# Fitting a helical binder to a mixed patch on PtsN

How does a small helical protein hold a surface that is greasy in one spot and charged in the next? Greasy side chains want to be covered by other greasy ones, while charged groups want an opposite charge or a hydrogen bond. A binder has to meet both demands with the same few helix turns.

The target is PtsN, a PTS IIA-like nitrogen-regulatory protein from Alphaproteobacteria. The binder is an 86-residue minibinder.

Target sequence: MDNFSDLLAADAVSSAVTLPNKKQLFQKLGQLAADAYGLDATEVIERITERERLGSTGFGGGIAIPHAKLDHLDKVHGVVVLLAEPIAFDAIDEAPVDVVFMLLSPSDSGAEHLKTLARVSRLLRNERHLARIRGVRSDAALYALLAGGETRDAA

Starting binder sequence: SIFKRQVAVVWNYMLAFDYYRDQYKRAKLSKKDRKKYKKLLRELLNRIKKLRKLVRKSKKTALDKKAYKKLIKEIKDLEKKIEKLI

A model of the two together, with the target as the first chain:
């Protein structure tokens, strides 16, 4: 299945976000994780910042996948931010980033963590899919696109 | 640690390779874009070769040489993939 219904809550996606830099983006990501999953925003921010210091998680094409491991998670959780204006991210191709998919994994999830990173990367590398992501006009549309319509948003 | 940094860099290069390869292999790729992604792949190869040297130096003093062997294998595999593509 080429969708992320297993990773994303509906309130863990945010589109048309305007932020000035990577620091503010990480704060937004932490807050979304807190709101959607009940996680400690400060811990999320610290862990993804620590990972980013080891080398930018912007891998090209305007895409970044900040990621970290947290205690007390039972599965991988995702948070998605689509920025209205791209920001500097020190990405390997030096392109600014507008599509951000954060991944938070259980502390002991070695293989699952890496598999999920690869799966997210594969989806985001698809140019047609990426263009559709960039074209969404609401959080609900972004969620529906990423969760593949298999989620029942009947409410 | 130095090892964690090197692992993170290898991971970043692997994702960059996957992206550049997919762009480079598109059926409707313009001559301009083909040159662009070939250049990016060549630059990535150069970075990977530099990283391999640094990882080998780090392995000489490492306590966990088995982890370093695995990382070097991943780097060599990526090197080979790029070389075959371009």
């Amino acid at each position: 299945m080429d969708n992320f219904s297993d990773l994303l809550a509906a309130d863990a996606v945010s589109s048309a976000v305007t932020l000035p830099n990577k620091k503010q983006l990480f704060q937004k990501l932490g807050q979304l994780a807190a709101d959607a999953y009940g996680l400690d925003a400060t811990e999320v921010i610290e862990r993804i910042t620590e990972r980013e210091r080891l080398g930018s998680t912007g891998f090209g094409g305007g895409i970044a996948i900040p990621h970290a491991k947290l205690d007390h998670l039972d599965k991988v959780h995702g948070v998605v931010v689509l920025l209205a204006e791209p920001i500097a991210f020190d990405a390997i191709d030096e392109a600014p980033v507008d599509v951000v998919f954060m991944l938070l994994s259980p502390s002991d999830s070695g293989a699952e963590h890496l598999k999920t990173l690869a799966r997210v990367s594969r989806l985001l590398r698809n140019e047609r899919h990426l263009a559709r992501i960039r074209g969404v006009r609401s959080d609900a549309a972004l969620y529906a696109l990423l969760a593949g319509g298999e989620t029942r948003d009947a409410a | 640690s130095i090892f964690k940094r090197q692992v993170a860099v290898v991971w970043n290069y692997m994702l960059a390779f996957d992206y550049y390869r997919d762009q480079y292999k598109r059926a409707k790729l313009s001559k301009k874009d083909r040159k662009k992604y070939k250049k990016l792949l060549r630059e990535l190869l150069n970075r990977i070769k530099k990283l391999r040297k640094l990882v080998r130096k780090s392995k000489k003093t490492a306590l966990d040489k088995k982890a370093y062997k695995k990382l070097i294998k991943e780097i060599k595999d990526l090197e080979k993939k790029i070389e075959k593509l371009i």

On the target, L54, F59, I65, I92, L114 and L117 supply the greasy surface. R51, K69 and R125 bring positive charge, and D90, D93 and E94 bring negative charge. Every structure and every verdict here is computed, read from how a structure-prediction model scores the interface, and none is measured. Whether any of these designs really binds is unknown.

Each step edits the working design, meaning the best one so far. Try to guess each answer before reading on.

## V9E/Y19I

Both edits fall on the binder's first helix. V9 only grazes the target's L54. Y19 lies against the target's F59, G60, G61 and R125 and hydrogen-bonds to its E127. May I ask whether the V9E/Y19I variant is predicted to bind more or less avidly than the working design?

Less avidly, by a large predicted margin. The model settles on no trustworthy placement, so there are no new contacts to read. One likely factor is that isoleucine has no hydroxyl or ring to replace what Y19 offers, but V9E changes too and the two can't be separated. The working design stays as it was.

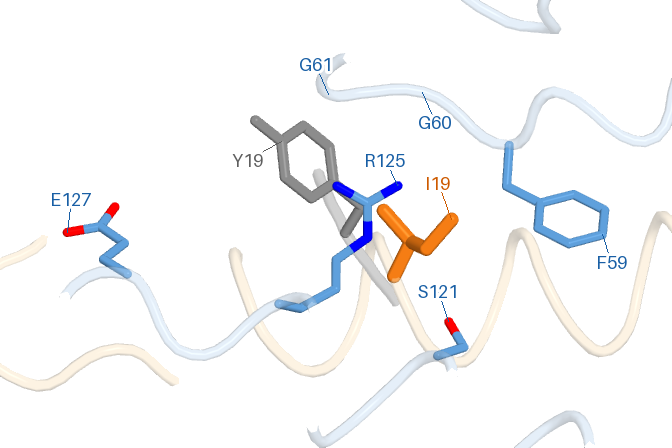
Close-up of Y19I, with the old side chain in gray, the new one in orange, and the target's F59, G60, G61, S121, R125 and E127 in blue. Each close-up shows one of several predicted models, with close polar atoms joined by dashes; only those that persist from model to model count as bonds in the text.

## K4D/D18E/Y20L

All three edits are on the first helix. K4 just brushes the target's L54, D18 packs against R125 and forms a salt bridge with it, and Y20 packs on D93. Would K4D/D18E/Y20L make the binder better?

Probably, yes, and the predicted gain is large. The binder shifts on the surface. E18 now packs on the target's R51, pairs with its charge and hydrogen-bonds to H67, while D4 and L20 touch nothing steadily. A8, N12 and Y19 give up earlier contacts with L54, R51 and F59. Glutamate keeps aspartate's charge on a longer side chain, which may suit the new position, though no single edit can take the credit. All three carry forward.

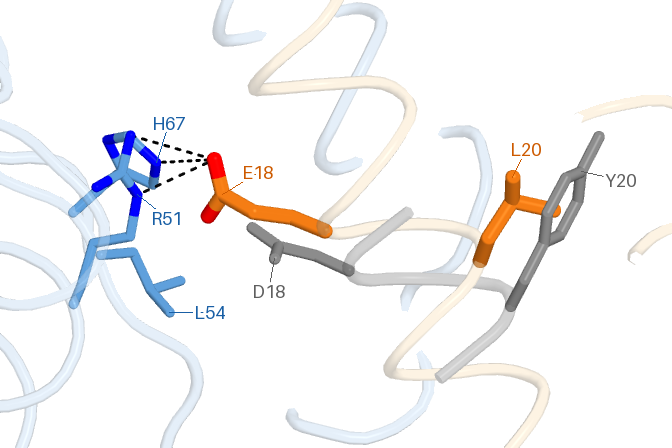
Close-up of D18E and Y20L, the old binder laid onto the new pose, with the target's R51, L54 and H67.

## Q6F/A8G

In the shifted pose, Q6 has no steady contact with the target and A8 only skims R125. Does Q6F/A8G give this binder better predicted affinity than the working design has?

Yes, better affinity is predicted, a plain gain. Yet F6 still touches nothing steadily and G8 still only skims R125. The binder moves slightly, and its V7 now packs on the target's D93. The contacts don't explain the gain much further than that. Both edits join the working design.

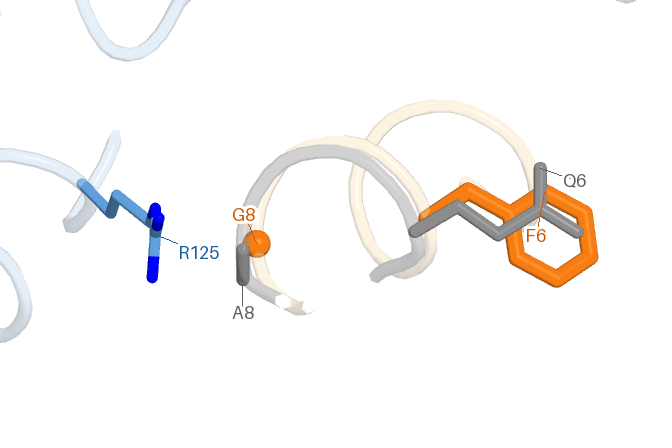
Close-up of A8G and Q6F, with the target's R125.

## N12I/K39R/L63K

N12 is on the first helix, K39 on the second and L63 in a loop. None has a steady contact with the target. Claim: the N12I/K39R/L63K variant is predicted to be a better binder than the working design. Agree or disagree?

Disagree; the model expects it to bind far worse. The three new residues touch nothing either. Elsewhere, the binder's F3 loses the target's D93 and its R21 loses L54. Those losses fit the direction of the result, but the contacts don't show which edit causes them. The working design is kept.

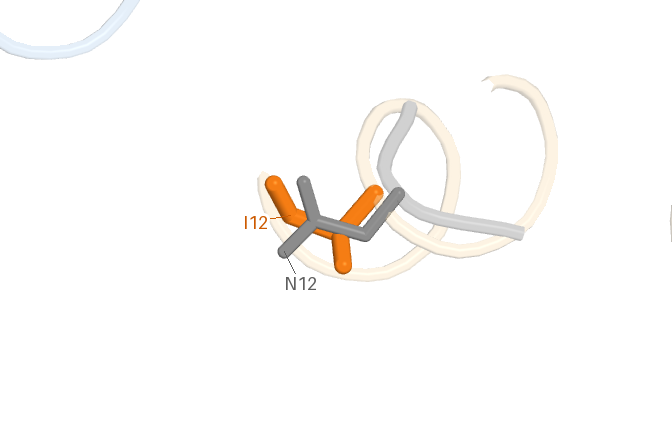
Close-up of N12I, where no target residue is close enough to be drawn.

## R5M/N12I/L15I

N12I returns in new company. R5 and N12 have no steady contact, while L15 packs on the target's L114 and L117. May I ask whether this variant is predicted to bind more or less avidly than the working design?

Less avidly, the model suggests. I15 keeps both leucines. R52 gains a hydrogen bond to the backbone of the target's D90, and V55 and R56 reach I92. In exchange, V7 loses D93, W11 loses I92 and R21 loses L54. The first helix seems to loosen its hold as the second gains, though which edit starts this is unclear. Nothing is carried forward.

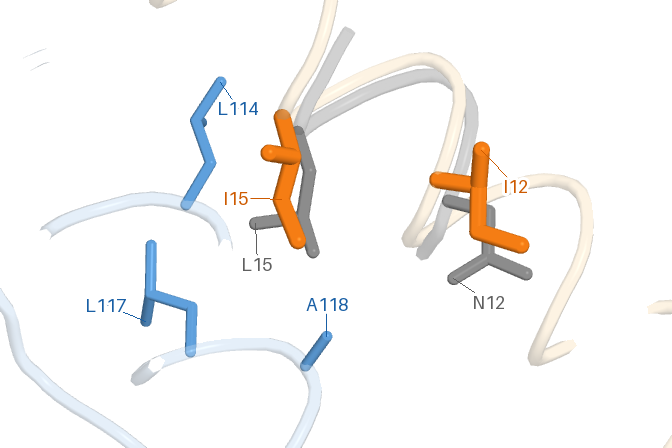
Close-up of L15I and N12I, with the target's L114, L117 and A118.

## V7Q/M14H/R26Y

V7 packs on the target's I92 and D93, and M14 on L54. R26 sits near the like-charged K69 but hydrogen-bonds to the backbone of S107. Would V7Q/M14H/R26Y make the binder better?

Probably not; it looks much worse in the prediction. Q7 keeps I92 only, H14 makes slight contact around R51, L54 and G55, and Y26 merely grazes S107 and D108. W11 and R21 also lose contacts, despite small gains from R52 and V55. Swapping greasy side chains for polar ones at 7 and 14 probably weakens the cover over I92 and L54. The working design stands.

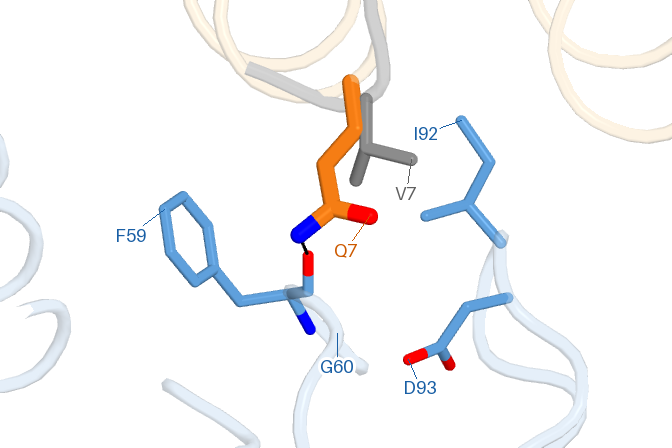
Close-up of V7Q, with the target's F59, G60, I92 and D93.

## V7R/L15F/R56E

V7 touches the target's I92 and D93, and L15 touches L114 and L117. On the second helix, R56 hydrogen-bonds to the backbone of D90, A91 and I92, forms a salt bridge with D90 and packs on E94. Does V7R/L15F/R56E give better predicted affinity than the working design has?

No, about equal affinity is predicted. The binder adopts a different pose, in which R7 packs on L114, F15 covers F59, L117, A118 and S121, and E56 touches nothing steadily. An acid at 56 would probably be repelled by D90 and E94 in the old pose, so the new one may avoid that clash of charge. A tie changes nothing, and the working design remains.

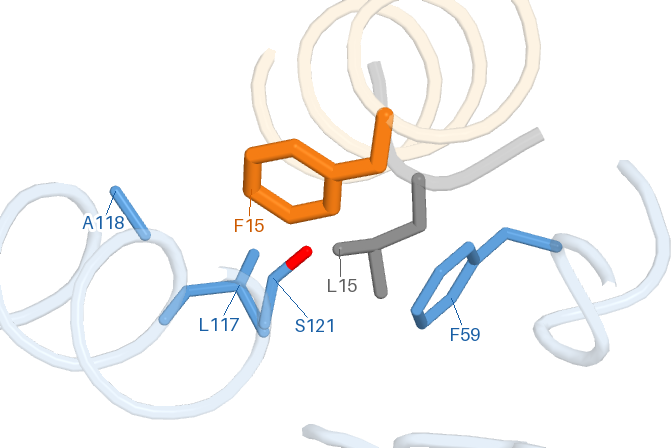
Close-up of L15F, the old binder laid onto the new pose, with the target's F59, L117, A118 and S121.

## F3P/V7L

F3, near the start of the first helix, packs on the target's D93. V7 packs on D93 and I92. Claim: the F3P/V7L variant is predicted to be a better binder than the working design. Agree or disagree?

Disagree; the model has it binding worse. P3 has no steady contact and L7 keeps only I92. I2 picks up D93, and R52 gains both a hydrogen bond to D90's backbone and a salt bridge with D90, but W11 loses I92 and R21 loses L54. Proline tends to disturb helices, which may matter here, although V7L isn't ruled out. Neither edit is kept.

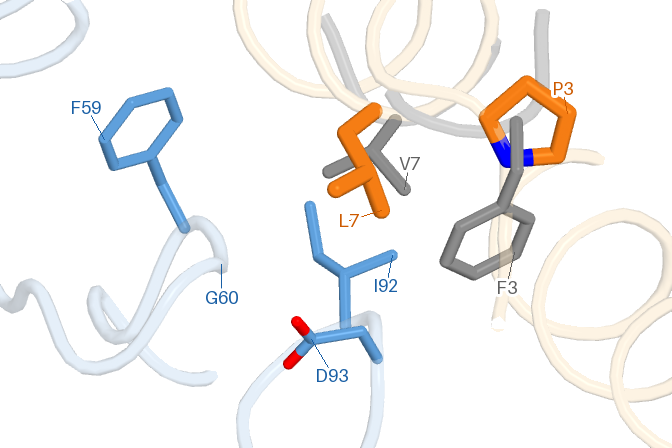
Close-up of V7L and F3P, with the target's F59, G60, I92 and D93.

## V10Y/R21M

V10 packs on the target's I92, and R21 lies along L54. May I ask whether V10Y/R21M is predicted to bind more or less avidly than the working design?

Equally avidly, as far as the model can tell. Y10 still packs on I92 and M21 still packs on L54. M14 adds R51 and R52 adds D90, while V7 loses D93 and W11 loses I92. Both new side chains are large enough to keep the greasy contacts, and the other changes may roughly cancel. The working design is unchanged.

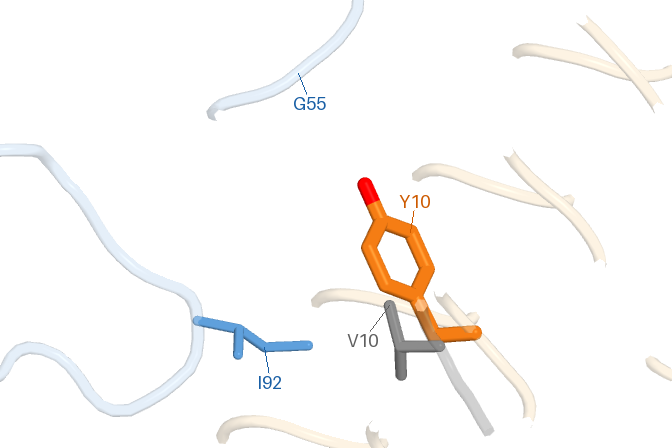
Close-up of V10Y, with the target's G55 and I92.

## M14K/Y24L

M14 packs on the target's L54, while Y24 has no steady contact. Would M14K/Y24L make the binder better?

Probably not; it looks far worse by prediction. No dependable pose emerges, so the new contacts can't be read. Lysine would bring a positive charge to greasy L54, with the target's positive R51 close by, which is a plausible cause. Y24L remains a possible contributor. The working design stays.

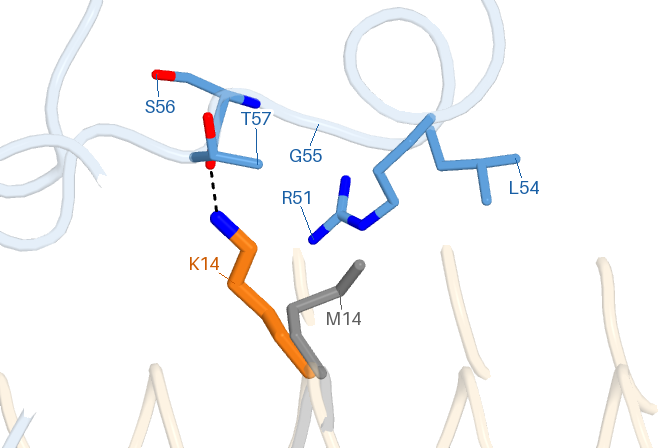
Close-up of M14K, with the target's R51, L54, G55, S56 and T57.

## E18Q/R26Q/L45M

E18 packs on the target's R51 and H67, with a salt bridge to the first and a hydrogen bond to the second. R26 holds the backbone of S107 near K69. L45, on the second helix, barely meets L54. Does E18Q/R26Q/L45M give better predicted affinity than the working design has?

No, much poorer affinity is predicted. Q18 keeps only a hydrogen bond to R51, and Q26 has no steady contact. M45 does pack on L54, W11 reaches H67 and M14 reaches G55, while V7 loses D93. Glutamine is neutral, so it can't replace the salt bridge, a likely part of the loss. No edit is adopted.

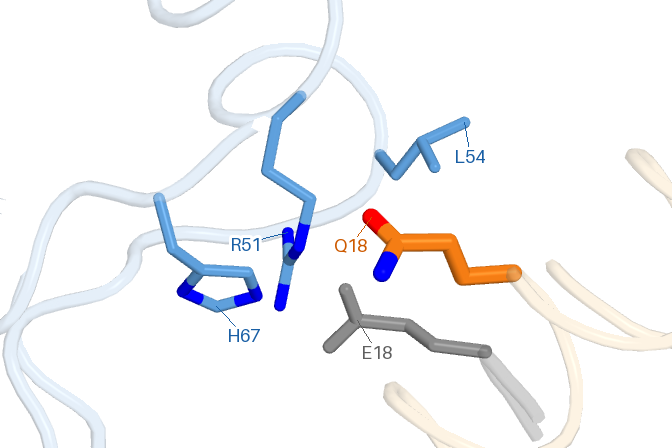
Close-up of E18Q, with the target's R51, L54 and H67.

## F3K/L45M

L45M comes back, now beside F3K. F3 packs on the target's D93, and L45 just meets L54. Claim: the F3K/L45M variant is predicted to be a better binder than the working design. Agree or disagree?

Disagree; the model expects far worse binding. M45 again packs on L54, but K3 finds no steady contact, even with an opposite charge nearby on D93. The binder's D4 now sits near the like-charged E127, and R21 loses L54. Losing the aromatic ring at 3 may be costly, and the extra contact from M45 doesn't make up for it. The working design holds.

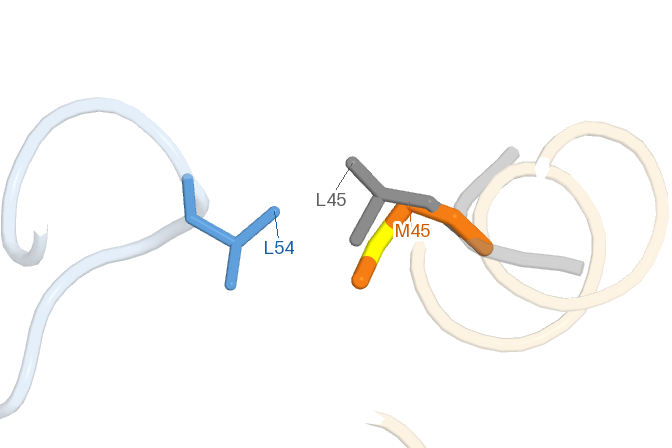
Close-up of L45M, with the target's L54.

## F3W/R26N

F3 packs on the target's D93, and R26 hydrogen-bonds to the backbone of S107. May I ask whether F3W/R26N is predicted to bind more or less avidly than the working design?

Less avidly, according to the model. W3 still packs on D93, but N26 has no steady contact. R52 gains D90's backbone and R56 a salt bridge with E94, while W11 loses I92 and R21 loses L54. Asparagine is much shorter than arginine and may not reach S107, though F3W could also contribute. The working design is retained.

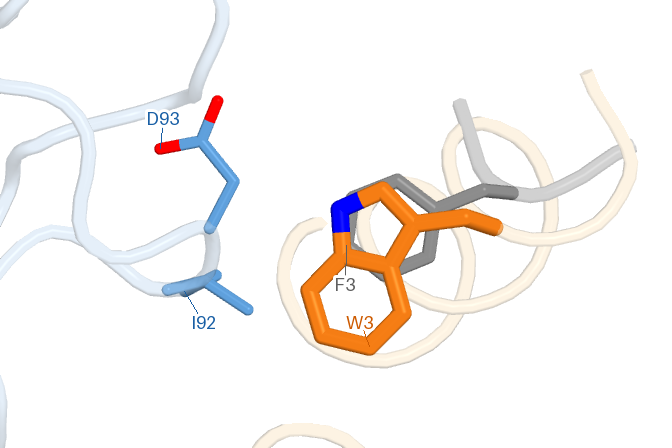
Close-up of F3W, with the target's I92 and D93.

## M14V/E18N/R26T

M14 covers the target's L54, E18 engages R51 and H67, and R26 holds S107's backbone. Would M14V/E18N/R26T make the binder better?

Probably not; it looks far worse in the prediction, with no reliable pose to inspect. All three replacements are shorter, and E18N also removes the charge that pairs with R51. Any of them could be responsible. The edits are dropped.

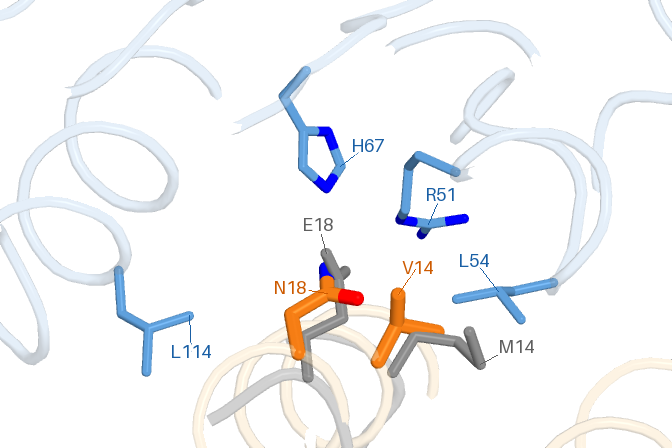
Close-up of E18N and M14V, with the target's R51, L54, H67 and L114.

## V10F/E18P

V10 packs on the target's I92, and E18 pairs with R51 and hydrogen-bonds to H67. Does V10F/E18P give better predicted affinity than the working design has?

No, far poorer affinity is predicted, and again no pose can be trusted. Proline at 18 removes the charge and is likely to disturb the middle of the helix. V10F can't be judged on its own here. The working design is untouched.

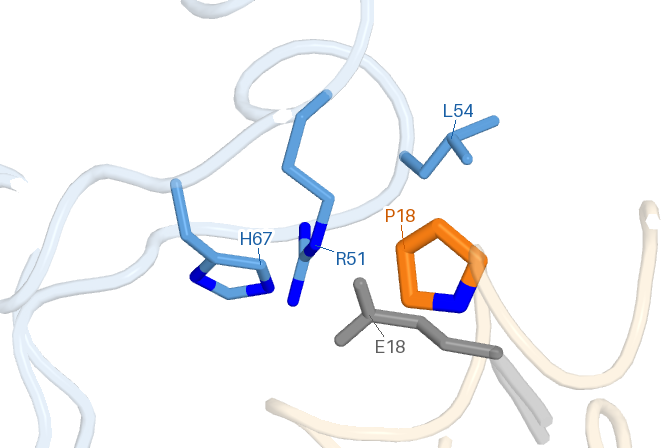
Close-up of E18P, with the target's R51, L54 and H67.

## L15M/R56Y

L15 packs on the target's L114 and L117. R56 holds the backbone of D90, A91 and I92, pairs with D90's charge and packs on E94. Claim: the L15M/R56Y variant is predicted to be a better binder than the working design. Agree or disagree?

Disagree; it is expected to bind far worse, and the model finds no firm pose. Tyrosine lacks the positive charge that pairs with D90, a probable factor, but L15M may matter too. Neither edit is taken up.

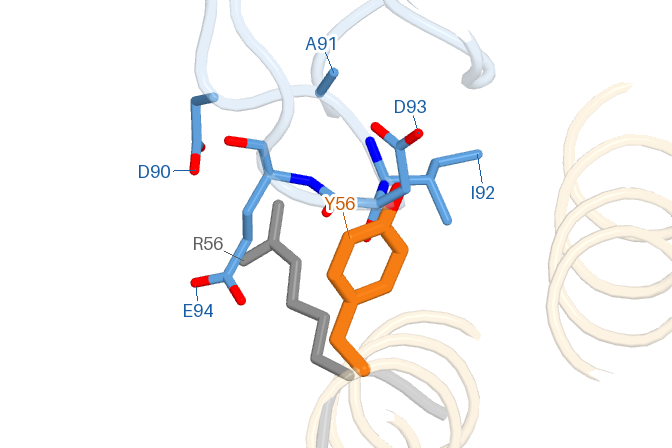
Close-up of R56Y, the variant laid onto the earlier design's pose, with the target's D90, A91, I92, D93 and E94.

## W11Q/Y19E/R21K

W11 packs on the target's T57, F59, I65, I92 and S121. Y19 now only brushes G110 and A111, and R21 packs on L54. May I ask whether this variant is predicted to bind more or less avidly than the working design?

Less avidly, by a large predicted margin. Q11 keeps F59 and hydrogen-bonds to R125, and E19 forms a salt bridge with K69. K21 has no steady contact, and V7 loses D93, while R52 gains D90's backbone and K59 packs on D93. Glutamine is smaller and more polar than tryptophan, so it probably leaves greasy surface uncovered. The working design stays.

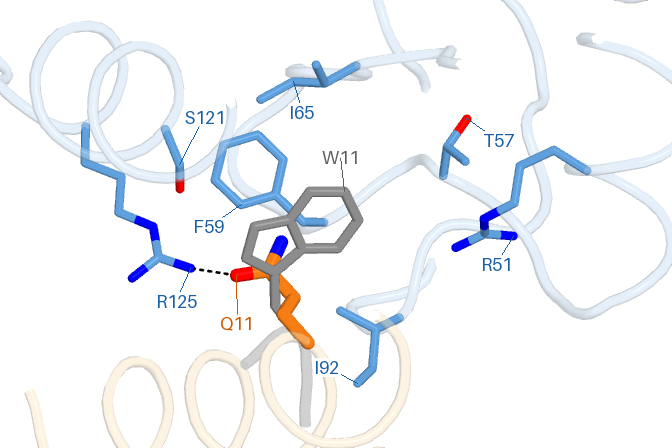
Close-up of W11Q, with the target's R51, T57, F59, I65, I92, S121 and R125.

## M14E/L45R

M14 packs on the target's L54, which L45 barely reaches. Would M14E/L45R make the binder better?

Probably not; it looks far worse to the model. E14 has no steady contact. R45 packs on L54 and hydrogen-bonds to its backbone, and V55 reaches I92, but V7 loses D93 and W11 loses I92. A charged side chain at 14 likely gives up the greasy contact with L54, and R45 doesn't compensate. The working design is kept.

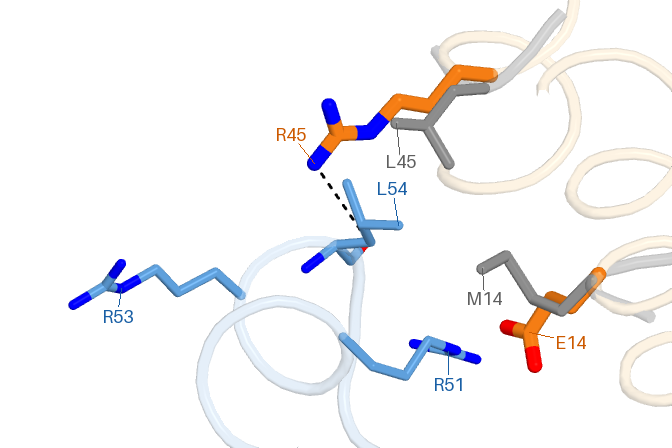
Close-up of L45R and M14E, with the target's R51, R53 and L54.

## The design that comes out on top

The overall best carries K4D/Q6F/A8G/D18E/Y20L and is predicted to bind far better than the start.

Final binder sequence: SIFDRFVGVVWNYMLAFEYLRDQYKRAKLSKKDRKKYKKLLRELLNRIKKLRKLVRKSKKTALDKKAYKKLIKEIKDLEKKIEKLI

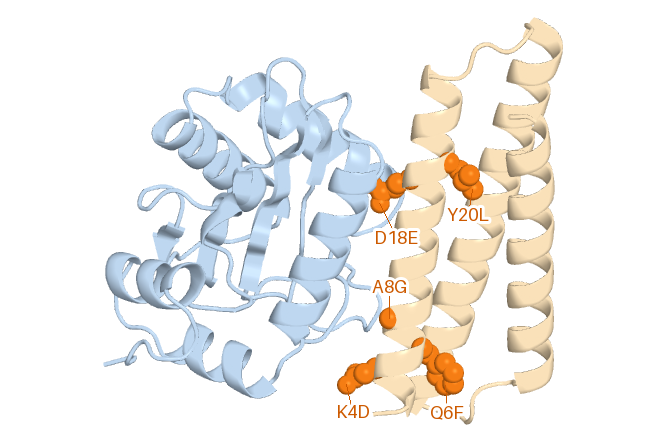
The whole final complex, target in pale blue and binder in pale orange, with the side chains that differ from the start as orange spheres.

## What this target wants from a binder

The predictions favor a greasy stripe on the first helix. W11 is its broadest contact, spanning the target's F59, I65 and I92, and wants to stay large and aromatic. M14 covers L54; histidine, lysine, valine and glutamate there all come with large predicted losses, though always alongside other edits. V7 and V10 cover I92, and L15 covers L114 and L117. These three are less strict: V10Y and, in a different pose, V7R and L15F appear in variants that tie. F3 suits D93 better than proline or lysine does, and tryptophan brings no gain.

Charge matters at the edges. Position 18 favors glutamate, facing R51 and H67; glutamine, asparagine and proline all appear in much weaker variants. R26 seems worth keeping for S107's backbone, despite K69 nearby. R56 suits the acidic D90 and E94, although R56E ties in another pose. At 21, methionine is tolerated beside L54.

Avoid charge at 14, proline within the first helix, and small polar replacements for W11. Be wary of N12I, which appears in two weaker variants, and of adding contacts to L54 from position 45, which never brings a predicted gain. Most edits were tried in company, so these are leanings to test one at a time.